Interviewer: What surface does the binder cover on this target, an NYN domain-containing protein from Asticcacaulis?

Designer: It covers a stretch of strand, the neighbouring loops and parts of helices, where aromatic and aliphatic side chains lie among charged ones. Every structure and every effect on binding described here comes from computation, not experiment.

Interviewer: The target sequence is: MTIKLALLVDGDNIGHQLIAPLWKQVVTLGMPNVQRVYRDWSRGPDWKDVLLKYALQPMHQFNYAPGKNATDIAMVIDALDLAQTGLYDGFCLASSDSDFTPLAIRLRQRGLKVYGFGETKTPATFQQACDRFIILPSAPKSKAA

The starting design, an 87-residue minibinder, is: QIDAEWFRLVLRGMIAQVRAIIRRAERSGGDPRIIKSAKARLDQAEASFNDFVKKNPGSIDEKEAQKRMKELAKKAEEIIKEVRKLQ

How do they meet?

Designer: The binder's first helix runs across the target's W41, K48, L52 and P58 to F62. Its third helix meets the target's F62, N63 and Y64.

Interviewer: We begin with binder mutations D to P at position 3, M to H at position 14 and K to E at position 81. What happens?

Designer: D3, in the opening loop, forms a salt bridge with the target's K48. First-helix M14 rests on its H60 and F62, and third-helix K81 grazes its N63. The modelled interface deteriorates sharply, leaving no reliable pose. Losing a charge pair and a hydrophobic contact could both matter.

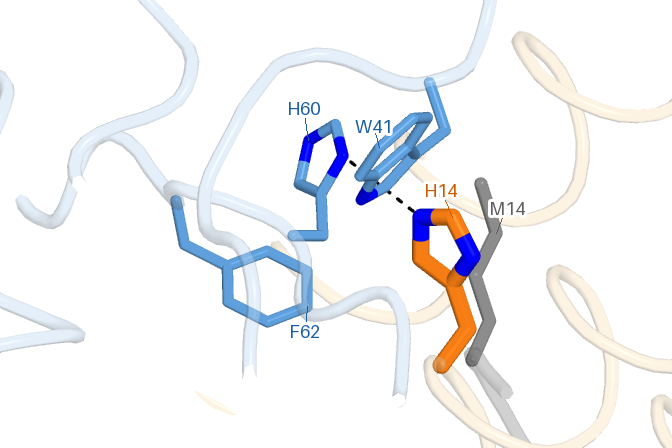
M to H at position 14 near the target's W41, H60 and F62, with the old side chain gray, the new one orange and target residues blue. The close-ups each come from a single predicted structure, whose polar contacts are dashed; the text goes by what most predictions agree on, which may be fewer bonds.

Interviewer: What about E to L at position 5, Q to H at position 17 and R to P at position 24?

Designer: All are in the first helix. E5 touches the target's K48 and L52, Q17 meets its M59 and F62 and hydrogen-bonds to its H60 backbone, and R24 pairs with its D81. This variant is far less likely to bind, by the model, and cannot be placed confidently. Proline may disrupt the helix, but no single mutation can be blamed.

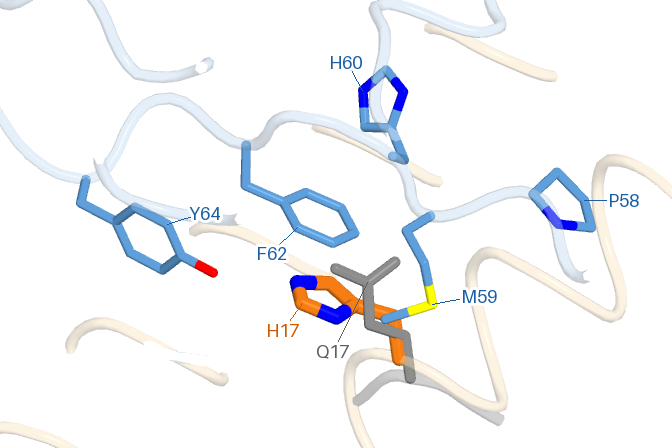
Q to H at position 17, laid onto the earlier pose, near the target's M59, H60 and F62.

Interviewer: And E to H at position 5 alone?

Designer: That replaces the glutamate against the target's K48 and L52, and the prediction is about level. Histidine keeps only L52, and nearby contacts shuffle. The starting design remains the running best.

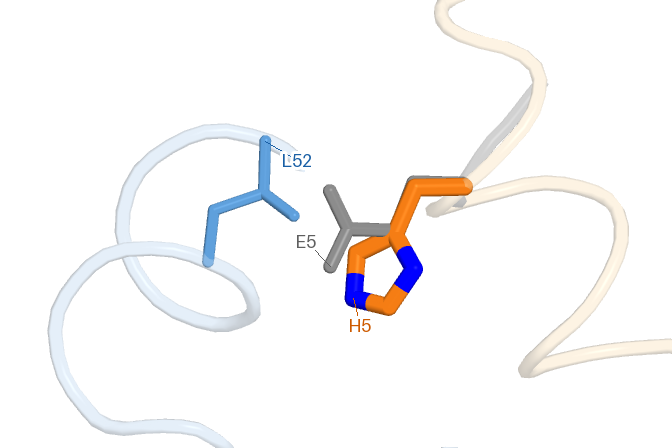
E to H at position 5 beside the target's L52, with the old binder laid onto the new pose.

Interviewer: How does E to D at position 77 fare?

Designer: E77, in the third helix, touches the target's F62 and N63 and hydrogen-bonds to the N63 backbone. The variant underperforms in silico. Aspartate keeps those contacts, but the binder's E5 loses the target's L52 and its M14 loses F62. Perhaps a shorter side chain holds that bond only by shifting the binder.

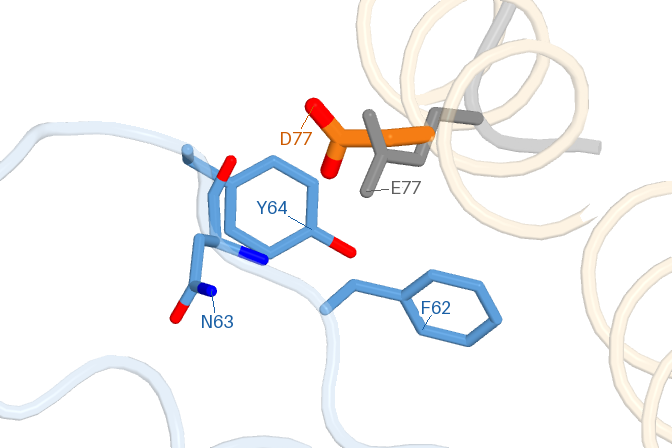
E to D at position 77 with the target's F62, N63 and Y64.

Interviewer: Take Q to L at position 66.

Designer: Third-helix Q66 only brushes the target's S42. The modelled interface is essentially unchanged. Leucine settles against S42, but a small polar partner probably offers it little.

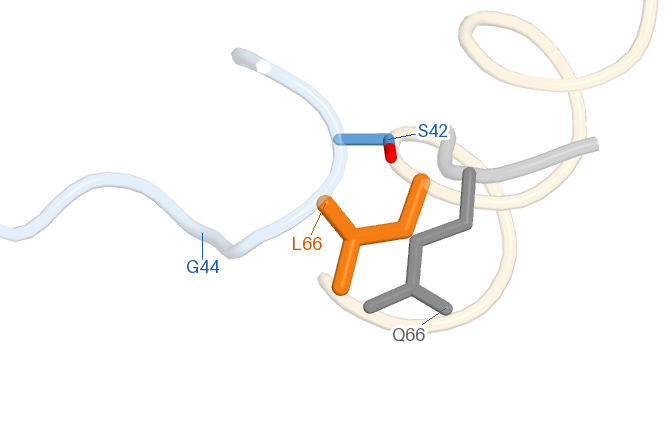
Q to L at position 66 with the target's S42 and G44.

Interviewer: And K to S at position 81?

Designer: K81 hardly reaches the target's N63, and the variant performs comparably in silico. Serine makes no lasting contact, so the lysine seems dispensable.

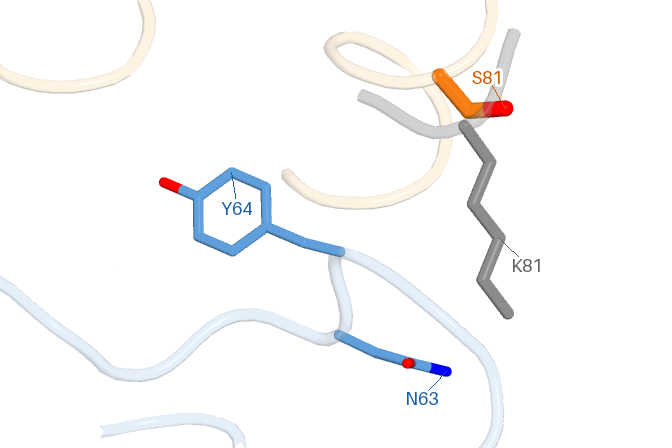
K to S at position 81 near the target's N63 and Y64.

Interviewer: What of L to I at position 9 with M to L at position 69?

Designer: First-helix L9 lies against the target's L51, L52 and P58, while third-helix M69 skims its W41 and S42. The pair comes out even in the prediction. Isoleucine keeps the same partners and leucine meets S42, as suits conservative swaps. Neither is kept.

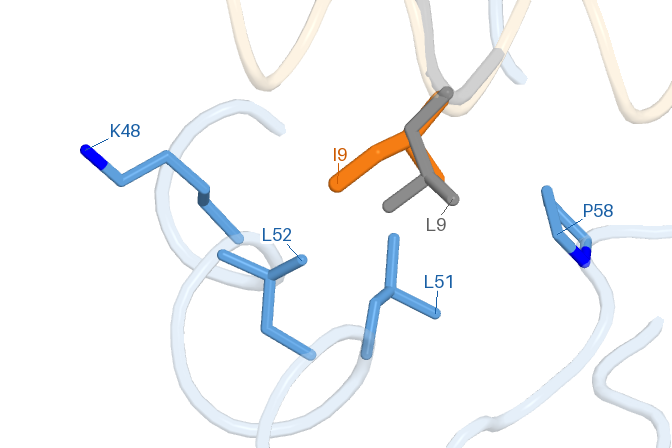
L to I at position 9 with the target's K48, L51, L52 and P58.

Interviewer: What does G to A at position 13 do?

Designer: G13, in the first helix, makes only faint contact with the target's P58. The modelled interface improves, and this becomes the running best. Alanine now sits against the proline ring. Its methyl probably fills a small gap, and alanine also favors a helix more than glycine does.

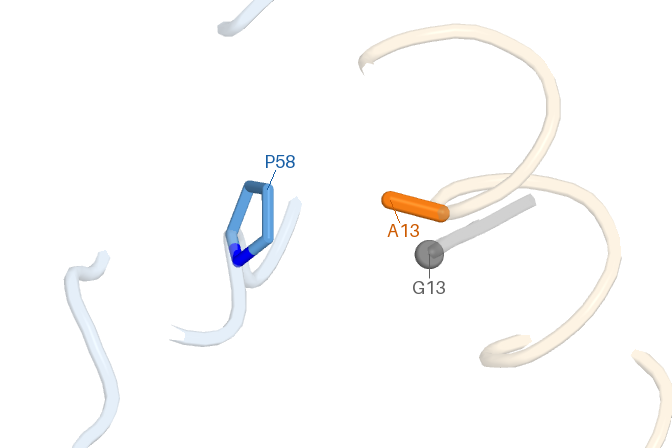
G to A at position 13 beside the target's P58.

Interviewer: Now consider V to S at position 10 with E to L at position 77.

Designer: First-helix V10 rests on the target's W41, and E77 has its bond to the target's N63 backbone. The variant falls far behind in the prediction. Serine scarcely reaches W41, while leucine meets F62 and Y64 without the bond. Lost hydrophobic cover on the tryptophan is a plausible cause, though not an isolated one.

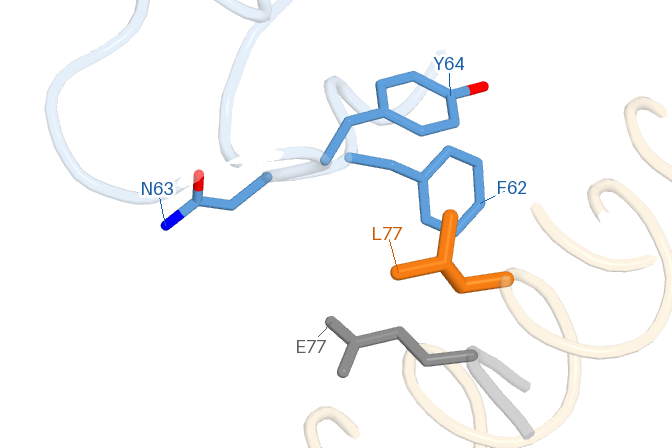
E to L at position 77 with the target's F62, N63 and Y64.

Interviewer: What about E to G at position 77 alone?

Designer: That removes the side chain touching the target's F62 and N63, yet the model finds binding about as likely. Glycine merely grazes F62. The hydrogen bond therefore appears optional, and an ill-fitting replacement may cost more than an empty space.

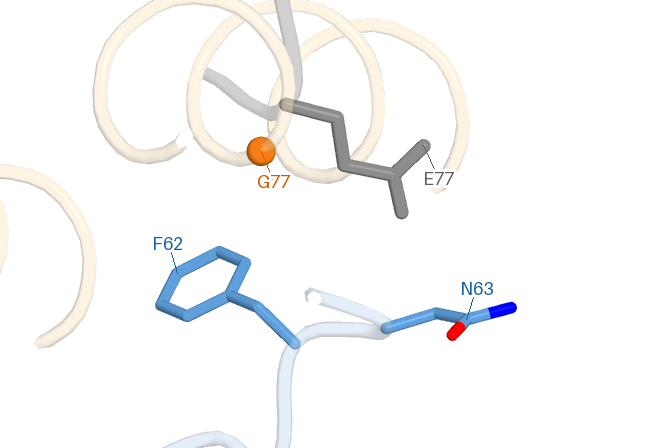
E to G at position 77 with the target's F62 and N63.

Interviewer: And A to G at position 76?

Designer: Third-helix A76 leans on the target's F62. The prediction hardly moves. Glycine largely loses that contact, while the binder's K81 gains one with the target's Y64, possibly compensating.

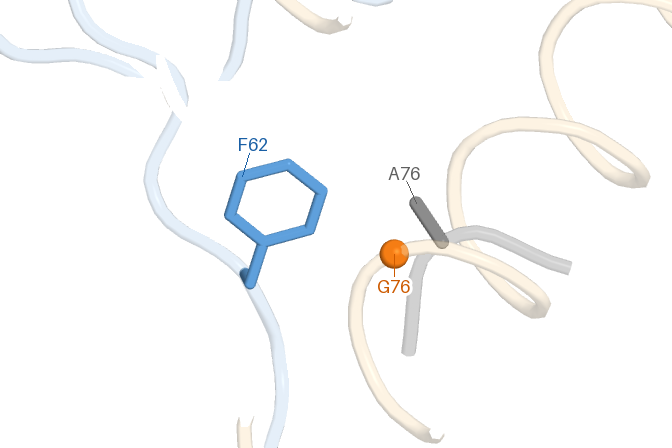
A to G at position 76 beside the target's F62.

Interviewer: How about E to K at position 5?

Designer: In the running best, E5 forms a salt bridge with the target's K48. The variant is less likely to bind, by the model. Lysine finds no stable contact. Since histidine is tolerated, the trouble may be placing a positive charge near K48.

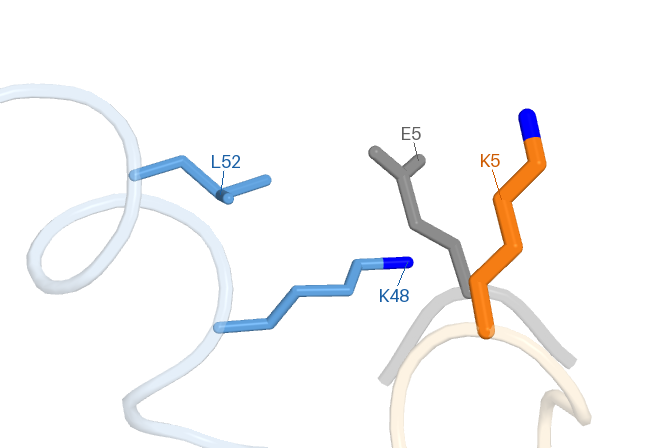
E to K at position 5 with the target's K48 and L52.

Interviewer: Take L to I at position 9 with V to I at position 10.

Designer: Here L9 touches the target's L51 and V10 its W41. The pair outperforms the running best in silico and is carried forward. I9 meets L52, and I10 spans W41 and P58. The extra carbon at position 10 may fill that hydrophobic space better, although the two mutations share the credit.

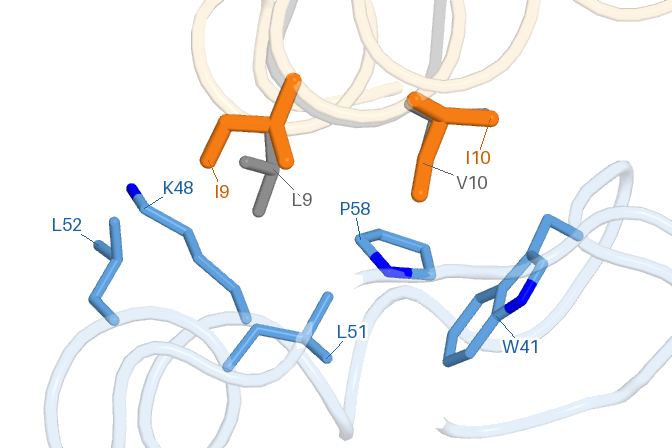
L to I at position 9 and V to I at position 10 with the target's W41, L51, L52 and P58.

Interviewer: What does A to G at position 76 do in this background?

Designer: A76 still touches the target's F62, and the modelled interface holds steady. Glycine again keeps only a trace of contact, suggesting that this methyl contributes little.

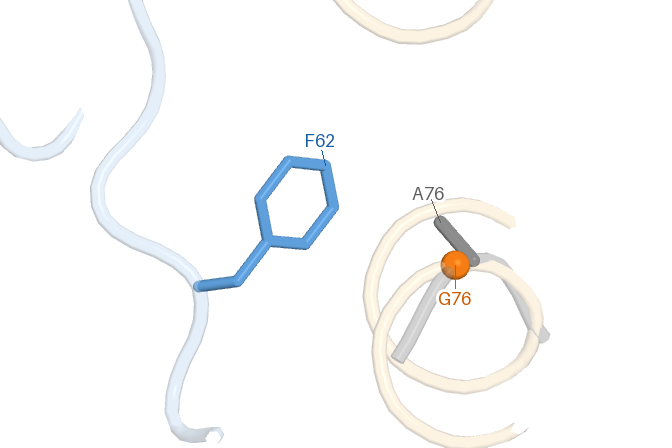
A to G at position 76 with the target's F62.

Interviewer: And R to K at position 84?

Designer: R84, late in the third helix, lightly touches the target's Y64. The two designs are about tied in silico. Lysine keeps both the charge and the glancing contact.

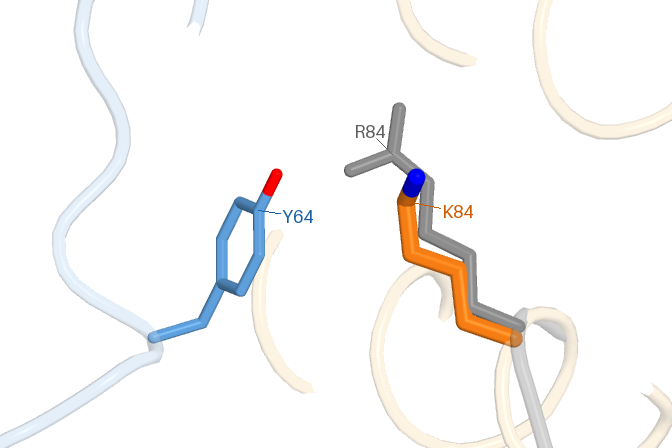
R to K at position 84 beside the target's Y64.

Interviewer: What about K to R at position 54, Q to E at position 66 and M to L at position 69?

Designer: Second-helix K54 and Q66 have no consistent target partner here, while M69 touches the target's S42. The trio comes out ahead in the prediction and becomes the running best. E66 forms a salt bridge with the target's R43, L69 stays on S42, and R54 remains uninvolved. The binder's I2, M14 and K70 gain contacts, though its E5 loses the bridge to K48. The new charge pair is the likeliest explanation, but it isn't tested alone.

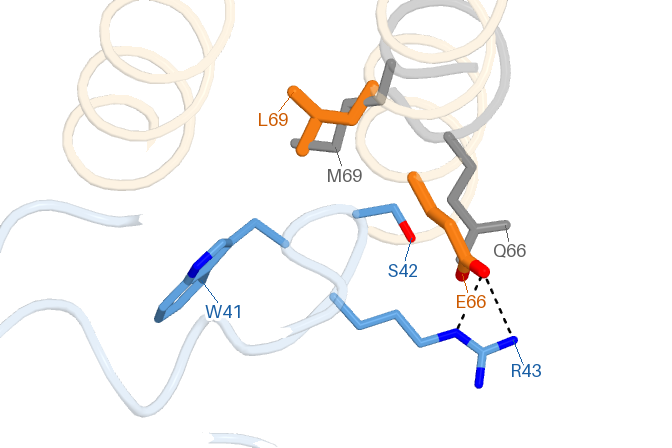
M to L at position 69 and Q to E at position 66 with the target's W41, S42 and R43.

Interviewer: And L to I at position 42 with K to R at position 81?

Designer: Neither the binder's second-helix L42 nor its K81 engages the target steadily. Predicted binding stays much the same. Their replacements don't engage it either, which probably explains that.

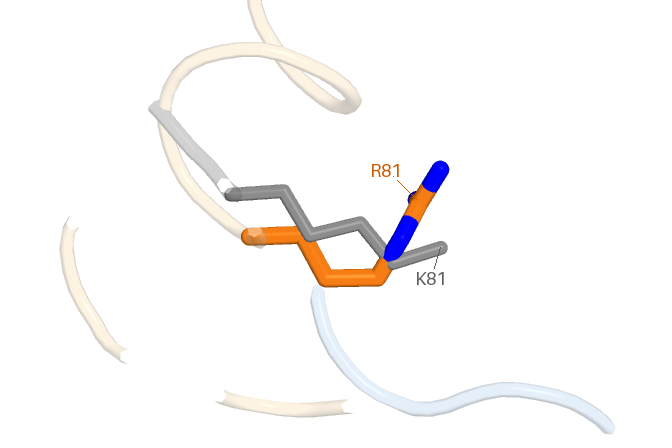
K to R at position 81, with no target residue close enough to draw.

Interviewer: How about I to V at position 9 with E to I at position 77?

Designer: I9 lies against the target's L52, and E77 against its F62 and N63. The modelled interface deteriorates. Valine only skims L52 and P58, while isoleucine trades N63 for Y64. Either thinner packing at position 9 or a poor fit at 77 could be responsible.

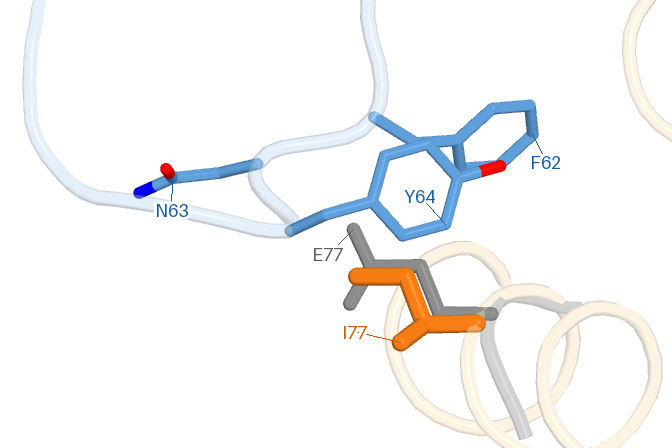
E to I at position 77 with the target's F62, N63 and Y64.

Interviewer: And E to F at position 5, K to Q at position 70 and I to Y at position 80?

Designer: E5 now just brushes the target's K48 and L52. In the third helix, K70 touches the target's S42, near the like-charged R43, and I80 contacts its F62 and Y64. The variant underperforms badly in silico. F5 finds no steady partner, Q70 keeps S42, and Y80 loses Y64. The binder's W6 also loses the target's R43 and G44, including a backbone hydrogen bond. The bulky rings may unseat the binder.

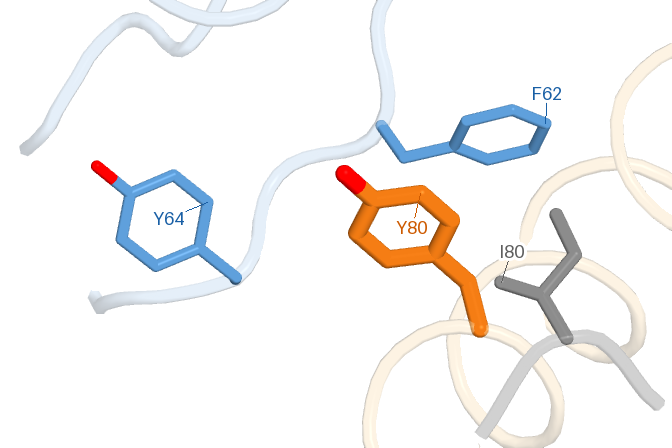
I to Y at position 80 with the target's F62 and Y64.

Interviewer: Which design is best overall?

Designer: The one from round sixteen, carrying I9, I10, A13, R54, E66 and L69. It comes out far ahead of the start in the prediction, with a confidently modelled interface.

Its sequence is: QIDAEWFRIILRAMIAQVRAIIRRAERSGGDPRIIKSAKARLDQAEASFNDFVRKNPGSIDEKEAEKRLKELAKKAEEIIKEVRKLQ

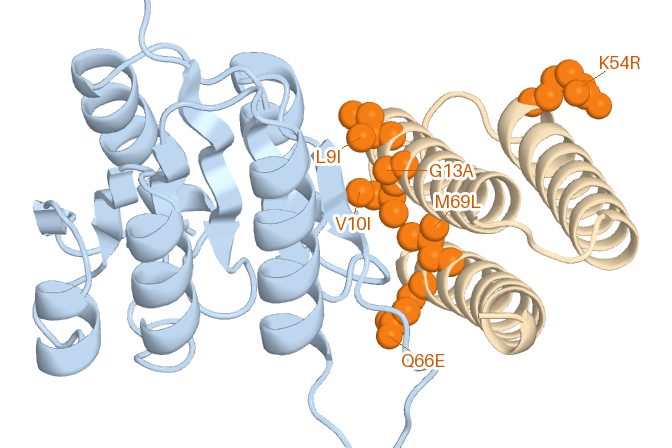
The final complex, with the target pale blue, the binder pale orange and side chains that differ from the start as orange spheres.

Interviewer: So what does this target want from a binder?

Designer: The predictions favor snug hydrophobic side chains along the first helix: I9, I10, A13 and M14 over the target's W41, L52, P58 and H60. The binder's V18 and I80 cover the target's F62, and its W6 and Q17 hydrogen-bond to the target backbone, though none of those four is tested alone. Around the edge, the favored design pairs D3 with the target's K48, R24 with its D81 and E66 with its R43.

Binder positions 76, 81 and 84 tolerate the swaps tried, and 77 accepts glutamate or glycine. The predictions argue against lysine at 5 and aspartate at 77. Less certainly, because these come with other mutations, they disfavor smaller side chains at 9 and 10, branched hydrophobics at 77, aromatics at 5 and 80, and proline in place of a salt-bridging residue.